A binder for this site on the Escherichia coli metal-binding protein has two chemical jobs to reconcile. It must cover a largely helical patch of aromatic and sulfur-containing side chains, and it must live with the acidic residues alongside, which are costly to take out of water. The binder here is a nanobody. All structures and binding outcomes below are computational estimates, and none has been measured.

Target sequence: MKTGPLNESELEWLDDILTKYNTDHAILDVAELDGLLTAVLSSPQEIEPAQWLVAVWGGADYVPRWASEKEMTRFMNLAFQHMADTAERLNEFPEQFEQLFGLREVDGSELTIVEEWCFGYMRGVALSD

Starting nanobody: QVQLQESGGGLVQAGGSLRLSCAASGNISNILLVGWYRQAPGKERELVAGITSDGITRYADSVKGRFTISRDNAKNTVYLQMNSLKPEDTAVYYCAVLQLDTDGDYTLEQYWGQGTQVTVSS

A model of the two together, with the target as the first chain:
Amino acid sequence: MKTGPLNESELEWLDDILTKYNTDHAILDVAELDGLLTAVLSSPQEIEPAQWLVAVWGGADYVPRWASEKEMTRFMNLAFQHMADTAERLNEFPEQFEQLFGLREVDGSELTIVEEWCFGYMRGVALSD
Amino acid sequence: QVQLQESGGGLVQAGGSLRLSCAASGNISNILLVGWYRQAPGKERELVAGITSDGITRYADSVKGRFTISRDNAKNTVYLQMNSLKPEDTAVYYCAVLQLDTDGDYTLEQYWGQGTQVTVSS
Repeated sequence: MKTGPLNESELEWLDDILTKYNTDHAILDVAELDGLLTAVLSSPQEIEPAQWLVAVWGGADYVPRWASEKEMTRFMNLAFQHMADTAERLNEFPEQFEQLFGLREVDGSELTIVEEWCFGYMRGVALSD
Repeated sequence: QVQLQESGGGLVQAGGSLRLSCAASGNISNILLVGWYRQAPGKERELVAGITSDGITRYADSVKGRFTISRDNAKNTVYLQMNSLKPEDTAVYYCAVLQLDTDGDYTLEQYWGQGTQVTVSS
């Protein structure tokens, strides 16, 4: 498993795989994945990989019947690489929340968080009691 | 310290309607997402309907065309209109808010109501 942030091609592949196996129960895109993993990493409870991987799809009943073992393995490798990169950023800048999100400026000074990210974050929050 | 109070749950026959309300009070700040979640016994909590600050909505496929989320920002209240109810909709329904507190450091805060029971009999 390589380290560091996912490159543009890897992010695009993840978006494609989330679209290929999309259901109304699954997360929609990489922004939603990022929100989910941020909530998992920020949780005071330890969230096992099996729990959040299932949560990506919305439950065990919705985990894809993967077209190949290579496709499944690539998805897992990229998801774990992104999680590890996110954990490193959280450890370096624990109080600088906005560095972890896609922020946009409105009218020169207002910051907002991408909507899909917020849905992902709340999905991750929902995994702990 | 935001408090969420759900109301409008109850027992209804299949095909009937209910309207859930969620009133928010306390230190309300920059709301990013308000939503309705439900949990049936033995199942994980799932999103039913959500609405972002920009008005983007999301619905579970099982409720599309039957449920409508709306909000009244002046009253800090979010509604879920539930039509054509089915026994499968039986669950505890929770209101949830995600807000960004910008006083001092930026902090994400998430709040949940205590839940309201919806029971749909066949």

Numbering runs sequentially along each chain and follows no antibody scheme. Replacements are always in the binder, and each variant is compared with the parent sequence, meaning the best design up to that point.

The first variant is L to V at position 108, in CDR3, and relative to the parent sequence it probably binds about the same. The leucine lies against an aromatic cluster on the target, made of F97, F101, W117 and Y121. Valine, one carbon shorter, loses F101 but reaches the others, which seems to be enough. The parent keeps L108.

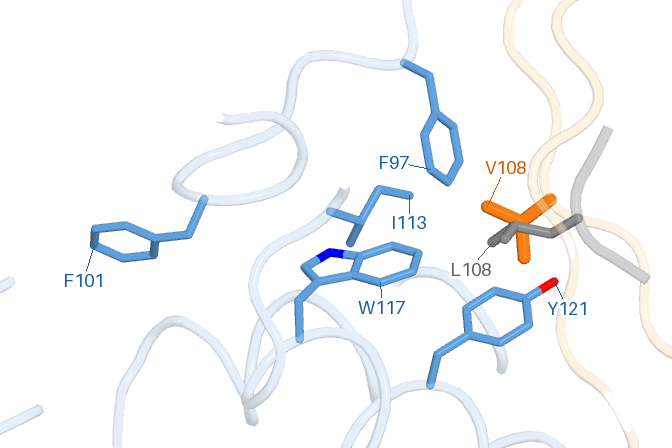
L to V at position 108, with the old side chain gray, the new one orange, and target residues including F97, F101, W117 and Y121 blue. In every panel, a dashed line is a polar contact in that particular model; the text follows the consensus of the predictions, so the two can differ.

What R to Y at position 58 produces is far weaker predicted binding. This CDR2 arginine forms a salt bridge with target E32 and rests on target L28 and F119, though it also sits near the target's positive R123. With tyrosine, the nanobody cannot be placed with confidence. Losing the charge pair is a plausible cause, and R58 stays.

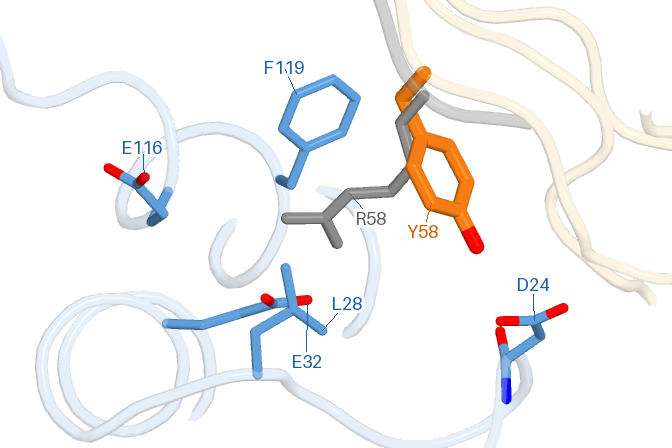
R to Y at position 58, laid onto the earlier design's pose near target L28, E32 and F119.

Combining L to V at position 32 with Q to L at position 110 is predicted to strengthen binding. In CDR1, binder V32 keeps target C118 and exchanges I113 for V114. In CDR3, binder L110 adds target M122 to the V125 contact that glutamine made, putting a nonpolar side chain on a nonpolar surface.

The framework adjusts too. Binder Y37 gains a hydrogen bond to the backbone of target M122 and touches V125, binder L47 shifts from target F119 to M122, and binder W112 leaves M122. Neither replacement can take the credit alone, and both enter the parent sequence.

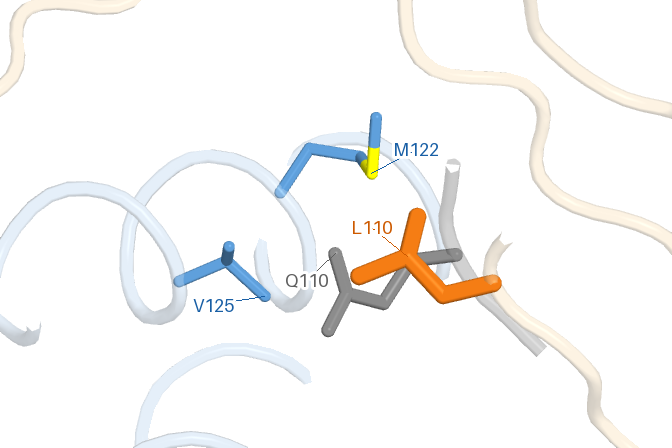
Q to L at position 110, beside target M122 and V125.

Relative to that new parent, V to M at position 32 with R to Y at position 58 probably binds far worse. No reliable pose emerges to show what becomes of the valine's contacts with target V114 and C118. The tyrosine was already very damaging alone, so this says little about methionine. Neither is kept.

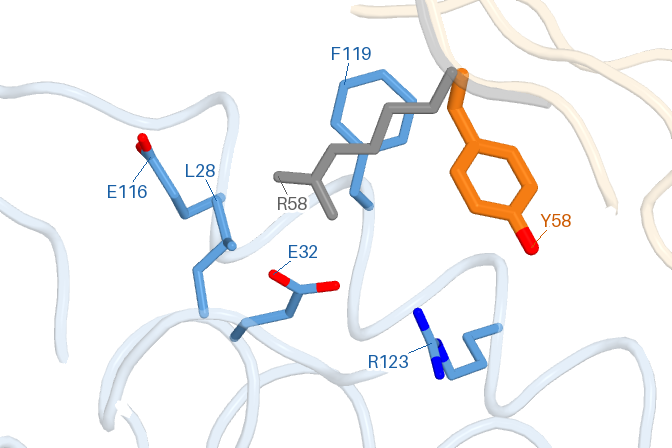
R to Y at position 58, superimposed on the earlier pose with target E32, F119 and R123.

What T to Y at position 52 produces is a large drop in expected binding. The small CDR2 threonine fits against target E115 and F119, whereas the tyrosine variant has no convincing placement. The ring may be too bulky for that space, and the parent retains threonine.

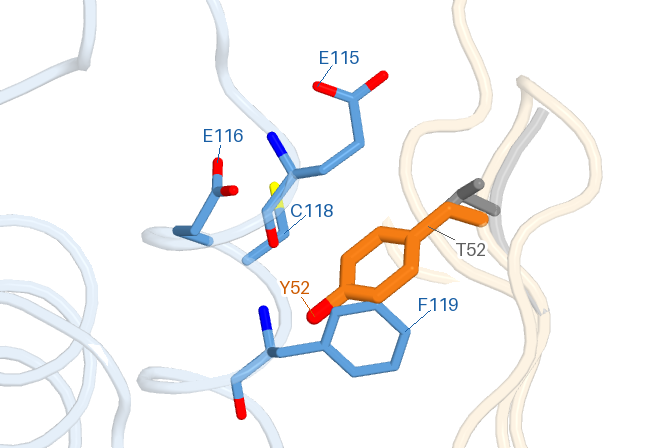
T to Y at position 52, laid onto the earlier pose beside target E115 and F119.

In the calculations, R to K at position 58 with L to G at position 100 weakens binding greatly and leaves the pose uncertain. Lysine preserves the charge that pairs with target E32, but lacks arginine's flat, multiply hydrogen-bonding tip. Glycine removes the CDR3 side chain that covered target F101 and V114. Either could matter, and both are dropped.

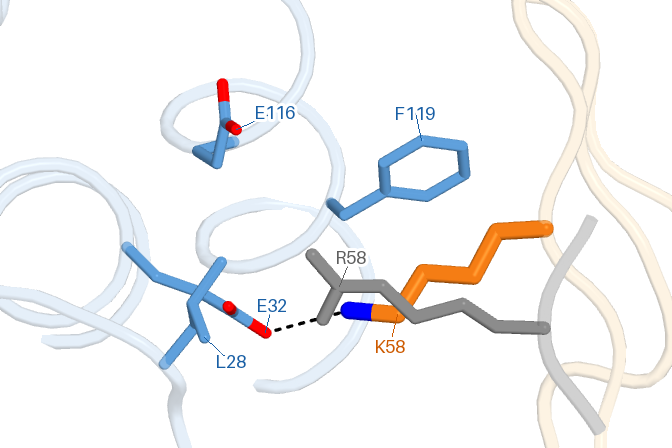
R to K at position 58, with target L28, E32, E116 and F119.

Compared with the parent sequence, R to T at position 58 plus L to Y at position 108 is expected to bind far worse. Threonine cannot form the salt bridge to target E32, and tyrosine needs more room than the leucine lying on target W117 and Y121. There is no trustworthy structure and the two effects cannot be separated. The parent is unchanged.

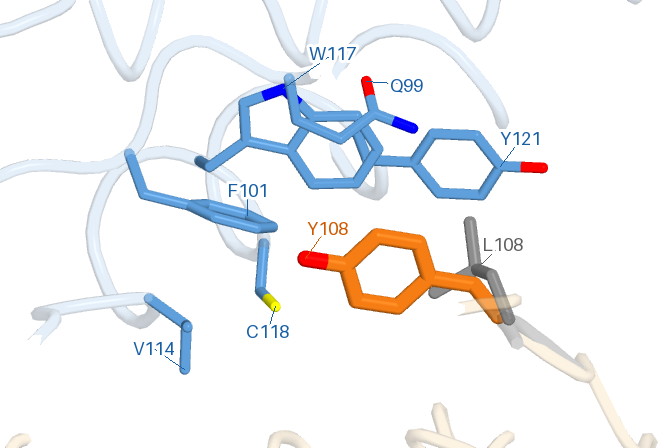
L to Y at position 108, overlaid on the earlier pose among target F101, W117 and Y121.

What I to R at position 56 and D to N at position 105 produce together is tighter predicted binding. The CDR2 isoleucine only grazed target F119, while arginine forms a salt bridge with target E116. Binder position 105, in CDR3, makes no consistent contact before or after. The new bridge is the visible explanation, although removing a negative charge may also help against an acidic target. Both replacements are carried forward.

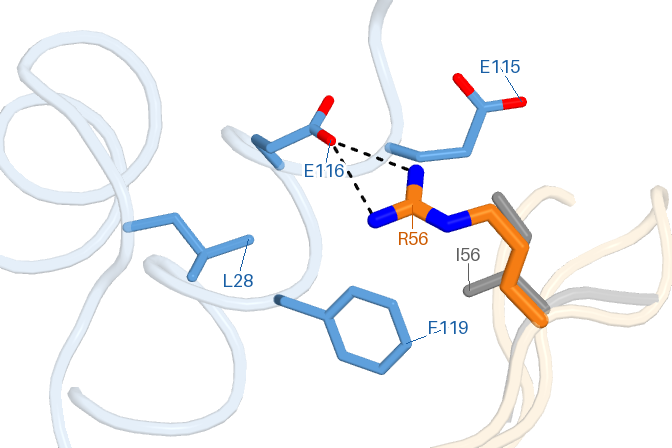
I to R at position 56, near target E115, E116 and F119.

A to Q at position 96 with L to I at position 98 is predicted to weaken binding sharply, with no dependable pose. Both sit at the base of CDR3, where the alanine just brushes target M122 and the leucine contacts target C118, Y121 and M122. Glutamine adds polar bulk and isoleucine branches closer to the backbone, so either might disturb the fit. Neither is adopted.

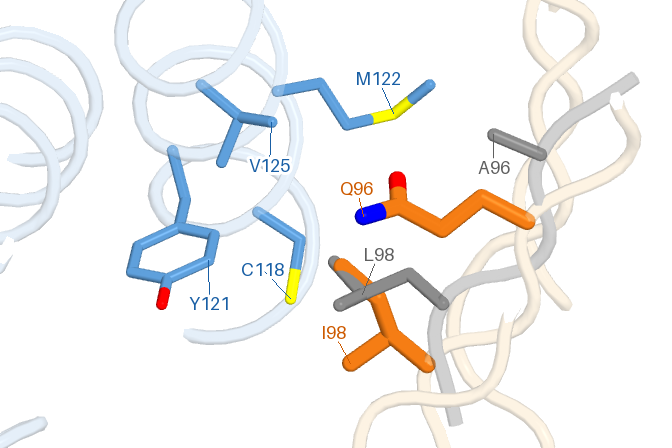
L to I at position 98 and A to Q at position 96, with target C118, Y121, M122 and V125.

Relative to the parent sequence, T to L at position 52 with L to Y at position 100 probably binds much worse. Binder L52 still touches target E115 and F119, but offers the acid no hydroxyl. Binder Y100 keeps target F101 and loses V114, and binder Y106 comes off F101. A new hydrogen bond from binder D61 to target H25 apparently fails to compensate. These modest changes do not fully explain so large a drop, and the pair is discarded.

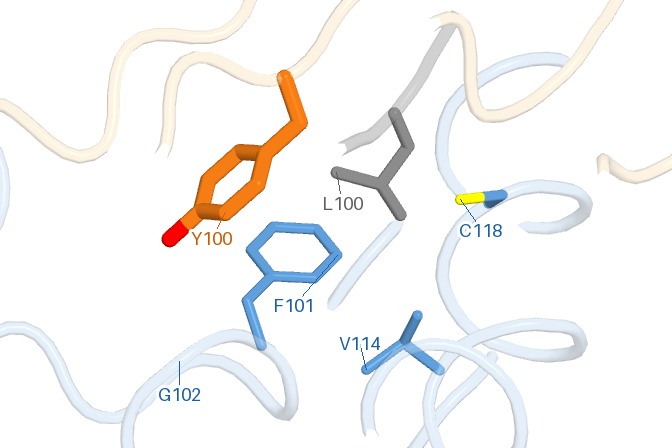
L to Y at position 100, near target F101, V114 and C118.

What R to Q at position 58 and L to S at position 100 yield is far weaker modelled binding. Glutamine stays on target F119 but gives up L28 and the E32 salt bridge. Serine loses target F101 and V114 and scarcely reaches I113, while binder L108 slips off target Y121. Charge pairing and nonpolar coverage suffer together, so the blame cannot be assigned. The parent stands.

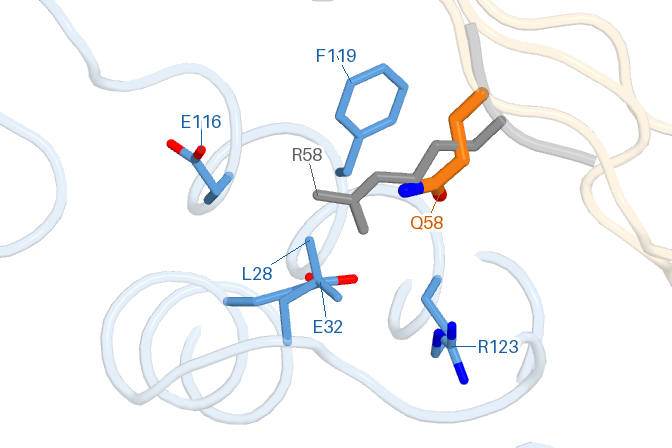
R to Q at position 58, with target L28, E32, F119 and R123.

L to A at position 33, in CDR1, is computed to strengthen binding. Leucine touched target C118, F119 and M122, and alanine keeps C118 and M122. Binder R56 now lies on F119, binder D54 meets target E115, and framework R45 hydrogen-bonds to the backbone of target D129. Meanwhile, binder K64 loses its salt bridge to target D24, and binder L98 and L110 leave M122. My reading is that the smaller side chain lets the surfaces settle together differently. A33 joins the parent sequence.

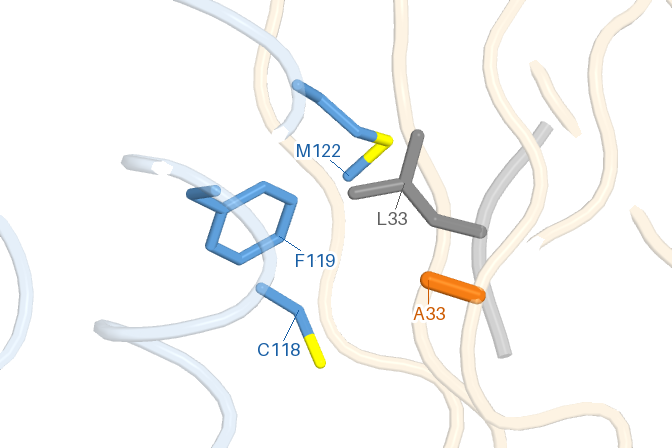
L to A at position 33, facing target C118, F119 and M122.

Against this parent, D to G at position 54 probably binds about the same. The CDR2 aspartate sits against target E115, a like charge, and glycine removes that repulsion along with most of the contact. Binder R45 also loses its hydrogen bond to target D129, and binder D61 leaves target H25. Gains and losses may cancel, and D54 remains.

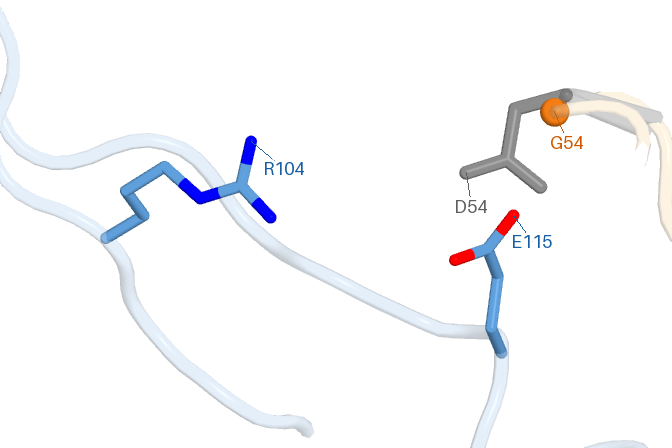
D to G at position 54, beside target R104 and E115.

What V to L at position 32 and Y to P at position 106 produce is weaker predicted binding. Leucine keeps target C118 and adds I113. In CDR3, the tyrosine lay on target F97 and L111 and shared a backbone-to-backbone hydrogen bond with F97. Proline, which has no amide hydrogen and restricts the loop, holds no steady contact. That loss looks suggestive, but the leucine may contribute too. Neither is retained.

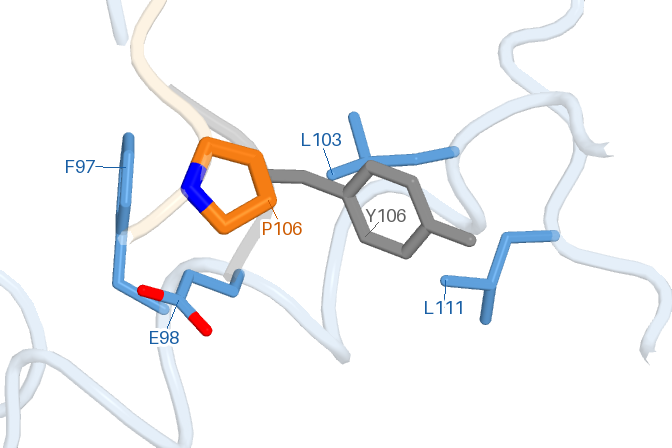
Y to P at position 106, near target F97 and L111.

Y to F at position 106 is predicted to leave binding essentially unchanged. Phenylalanine preserves the backbone hydrogen bond to target F97 and the ring contacts with F97 and L111, which suggests that the hydroxyl adds little. The parent keeps tyrosine.

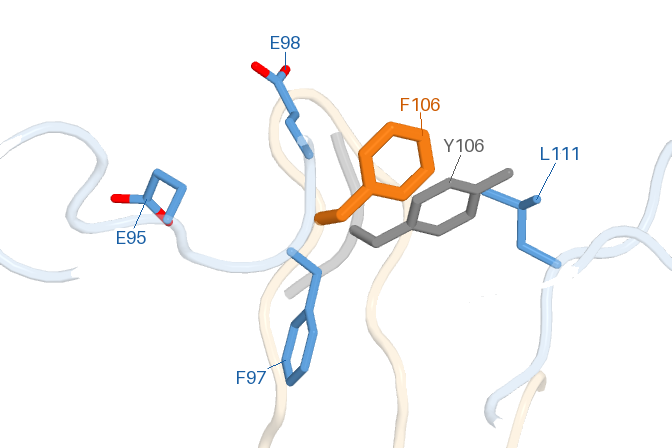
Y to F at position 106, with target E95, F97, E98 and L111.

Relative to the parent sequence, Y to P at position 106 with L to V at position 108 probably binds about equally well. Proline again loses the bond to target F97 and only skims Q99 and F101. Valine keeps target W117, trading F97 and Y121 for F101. Elsewhere, binder R45 exchanges its hydrogen bond to target D129 for bonds to V125 and S128, which may compensate. The ring and backbone bond at position 106 thus appear dispensable in this setting, though the variant is not adopted.

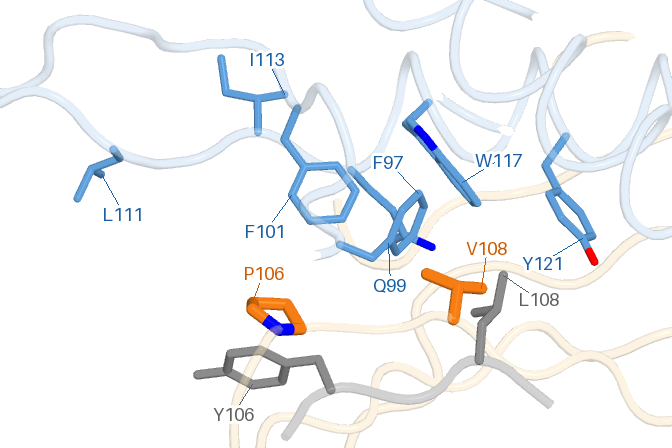
L to V at position 108 and Y to P at position 106, among target F97, F101, W117 and Y121.

What D to E at position 54 produces is roughly unaltered predicted binding. The longer acid still lies against target E115, so the like charges remain close. Binder T52 gains a hydrogen bond to E115, while binder R45 loses its bond to target D129 and binder R58 leaves target L28. Aspartate stays.

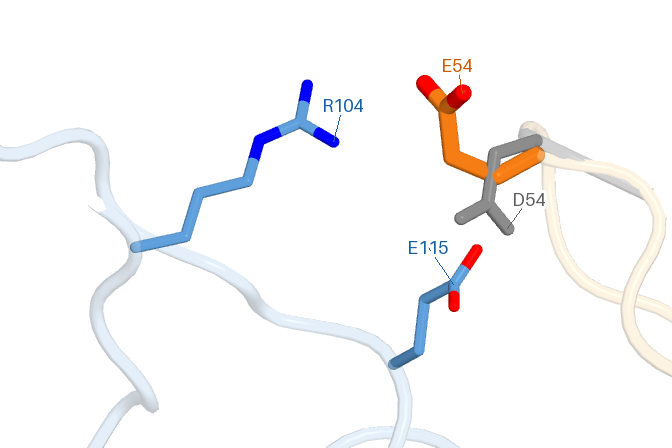
D to E at position 54, next to target R104 and E115.

T to S at position 57 with L to G at position 98 is computed to weaken binding severely, and no credible pose results. The CDR2 threonine hardly touched target F119, whereas the leucine rested on target Y121. Removing that leucine and loosening the base of CDR3 seems the likelier cause, although the pair does not isolate it. Both are left out.

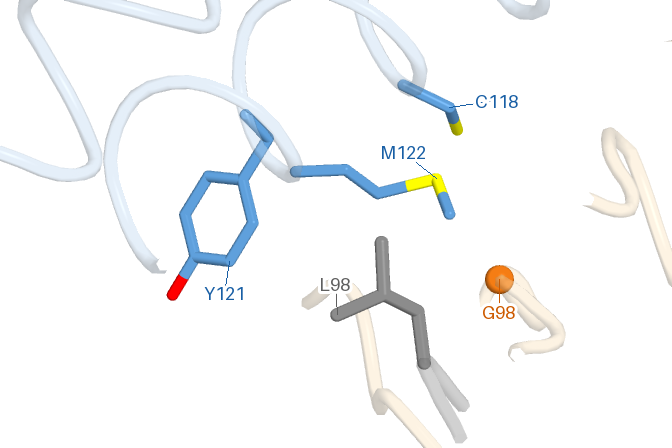
L to G at position 98, laid onto the earlier pose with target C118, Y121 and M122.

The best design overall carries V32, A33, R56, N105 and L110. It is predicted to bind far better than the starting nanobody, with moderate confidence in the modelled interface.

Final sequence: QVQLQESGGGLVQAGGSLRLSCAASGNISNIVAVGWYRQAPGKERELVAGITSDGRTRYADSVKGRFTISRDNAKNTVYLQMNSLKPEDTAVYYCAVLQLDTDGNYTLELYWGQGTQVTVSS

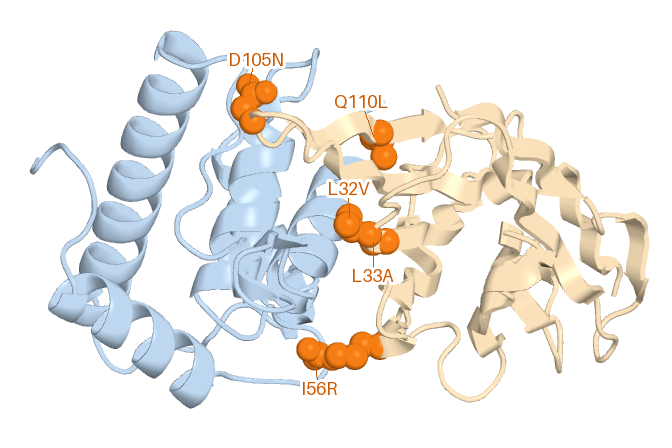
The whole final complex, with the target pale blue, the binder pale orange, and side chains that differ from the start as orange spheres.

For this target, the predictions favor positive charge in CDR2, with binder R58 paired to target E32 and binder R56 to target E116. Every variant lacking R58 fares far worse, including one with lysine, though only tyrosine is tested alone. Over target C118 and M122, they favor compact nonpolar side chains, namely alanine at binder position 33 and, on less direct evidence, valine at 32. Framework Y37 adds a hydrogen bond to the target backbone there.

In CDR3, the favored design has leucines at 98, 100, 108 and 110, covering target Y121, I113, F97, W117 and V125. There is some latitude, since binder position 108 accepts valine, 106 accepts phenylalanine, and 54 accepts glycine or glutamate, all without predicted gain. The changes to avoid are replacing R58 and putting a large side chain at position 52. Replacing L98 or L100 also looks risky, although that evidence comes entirely from paired replacements.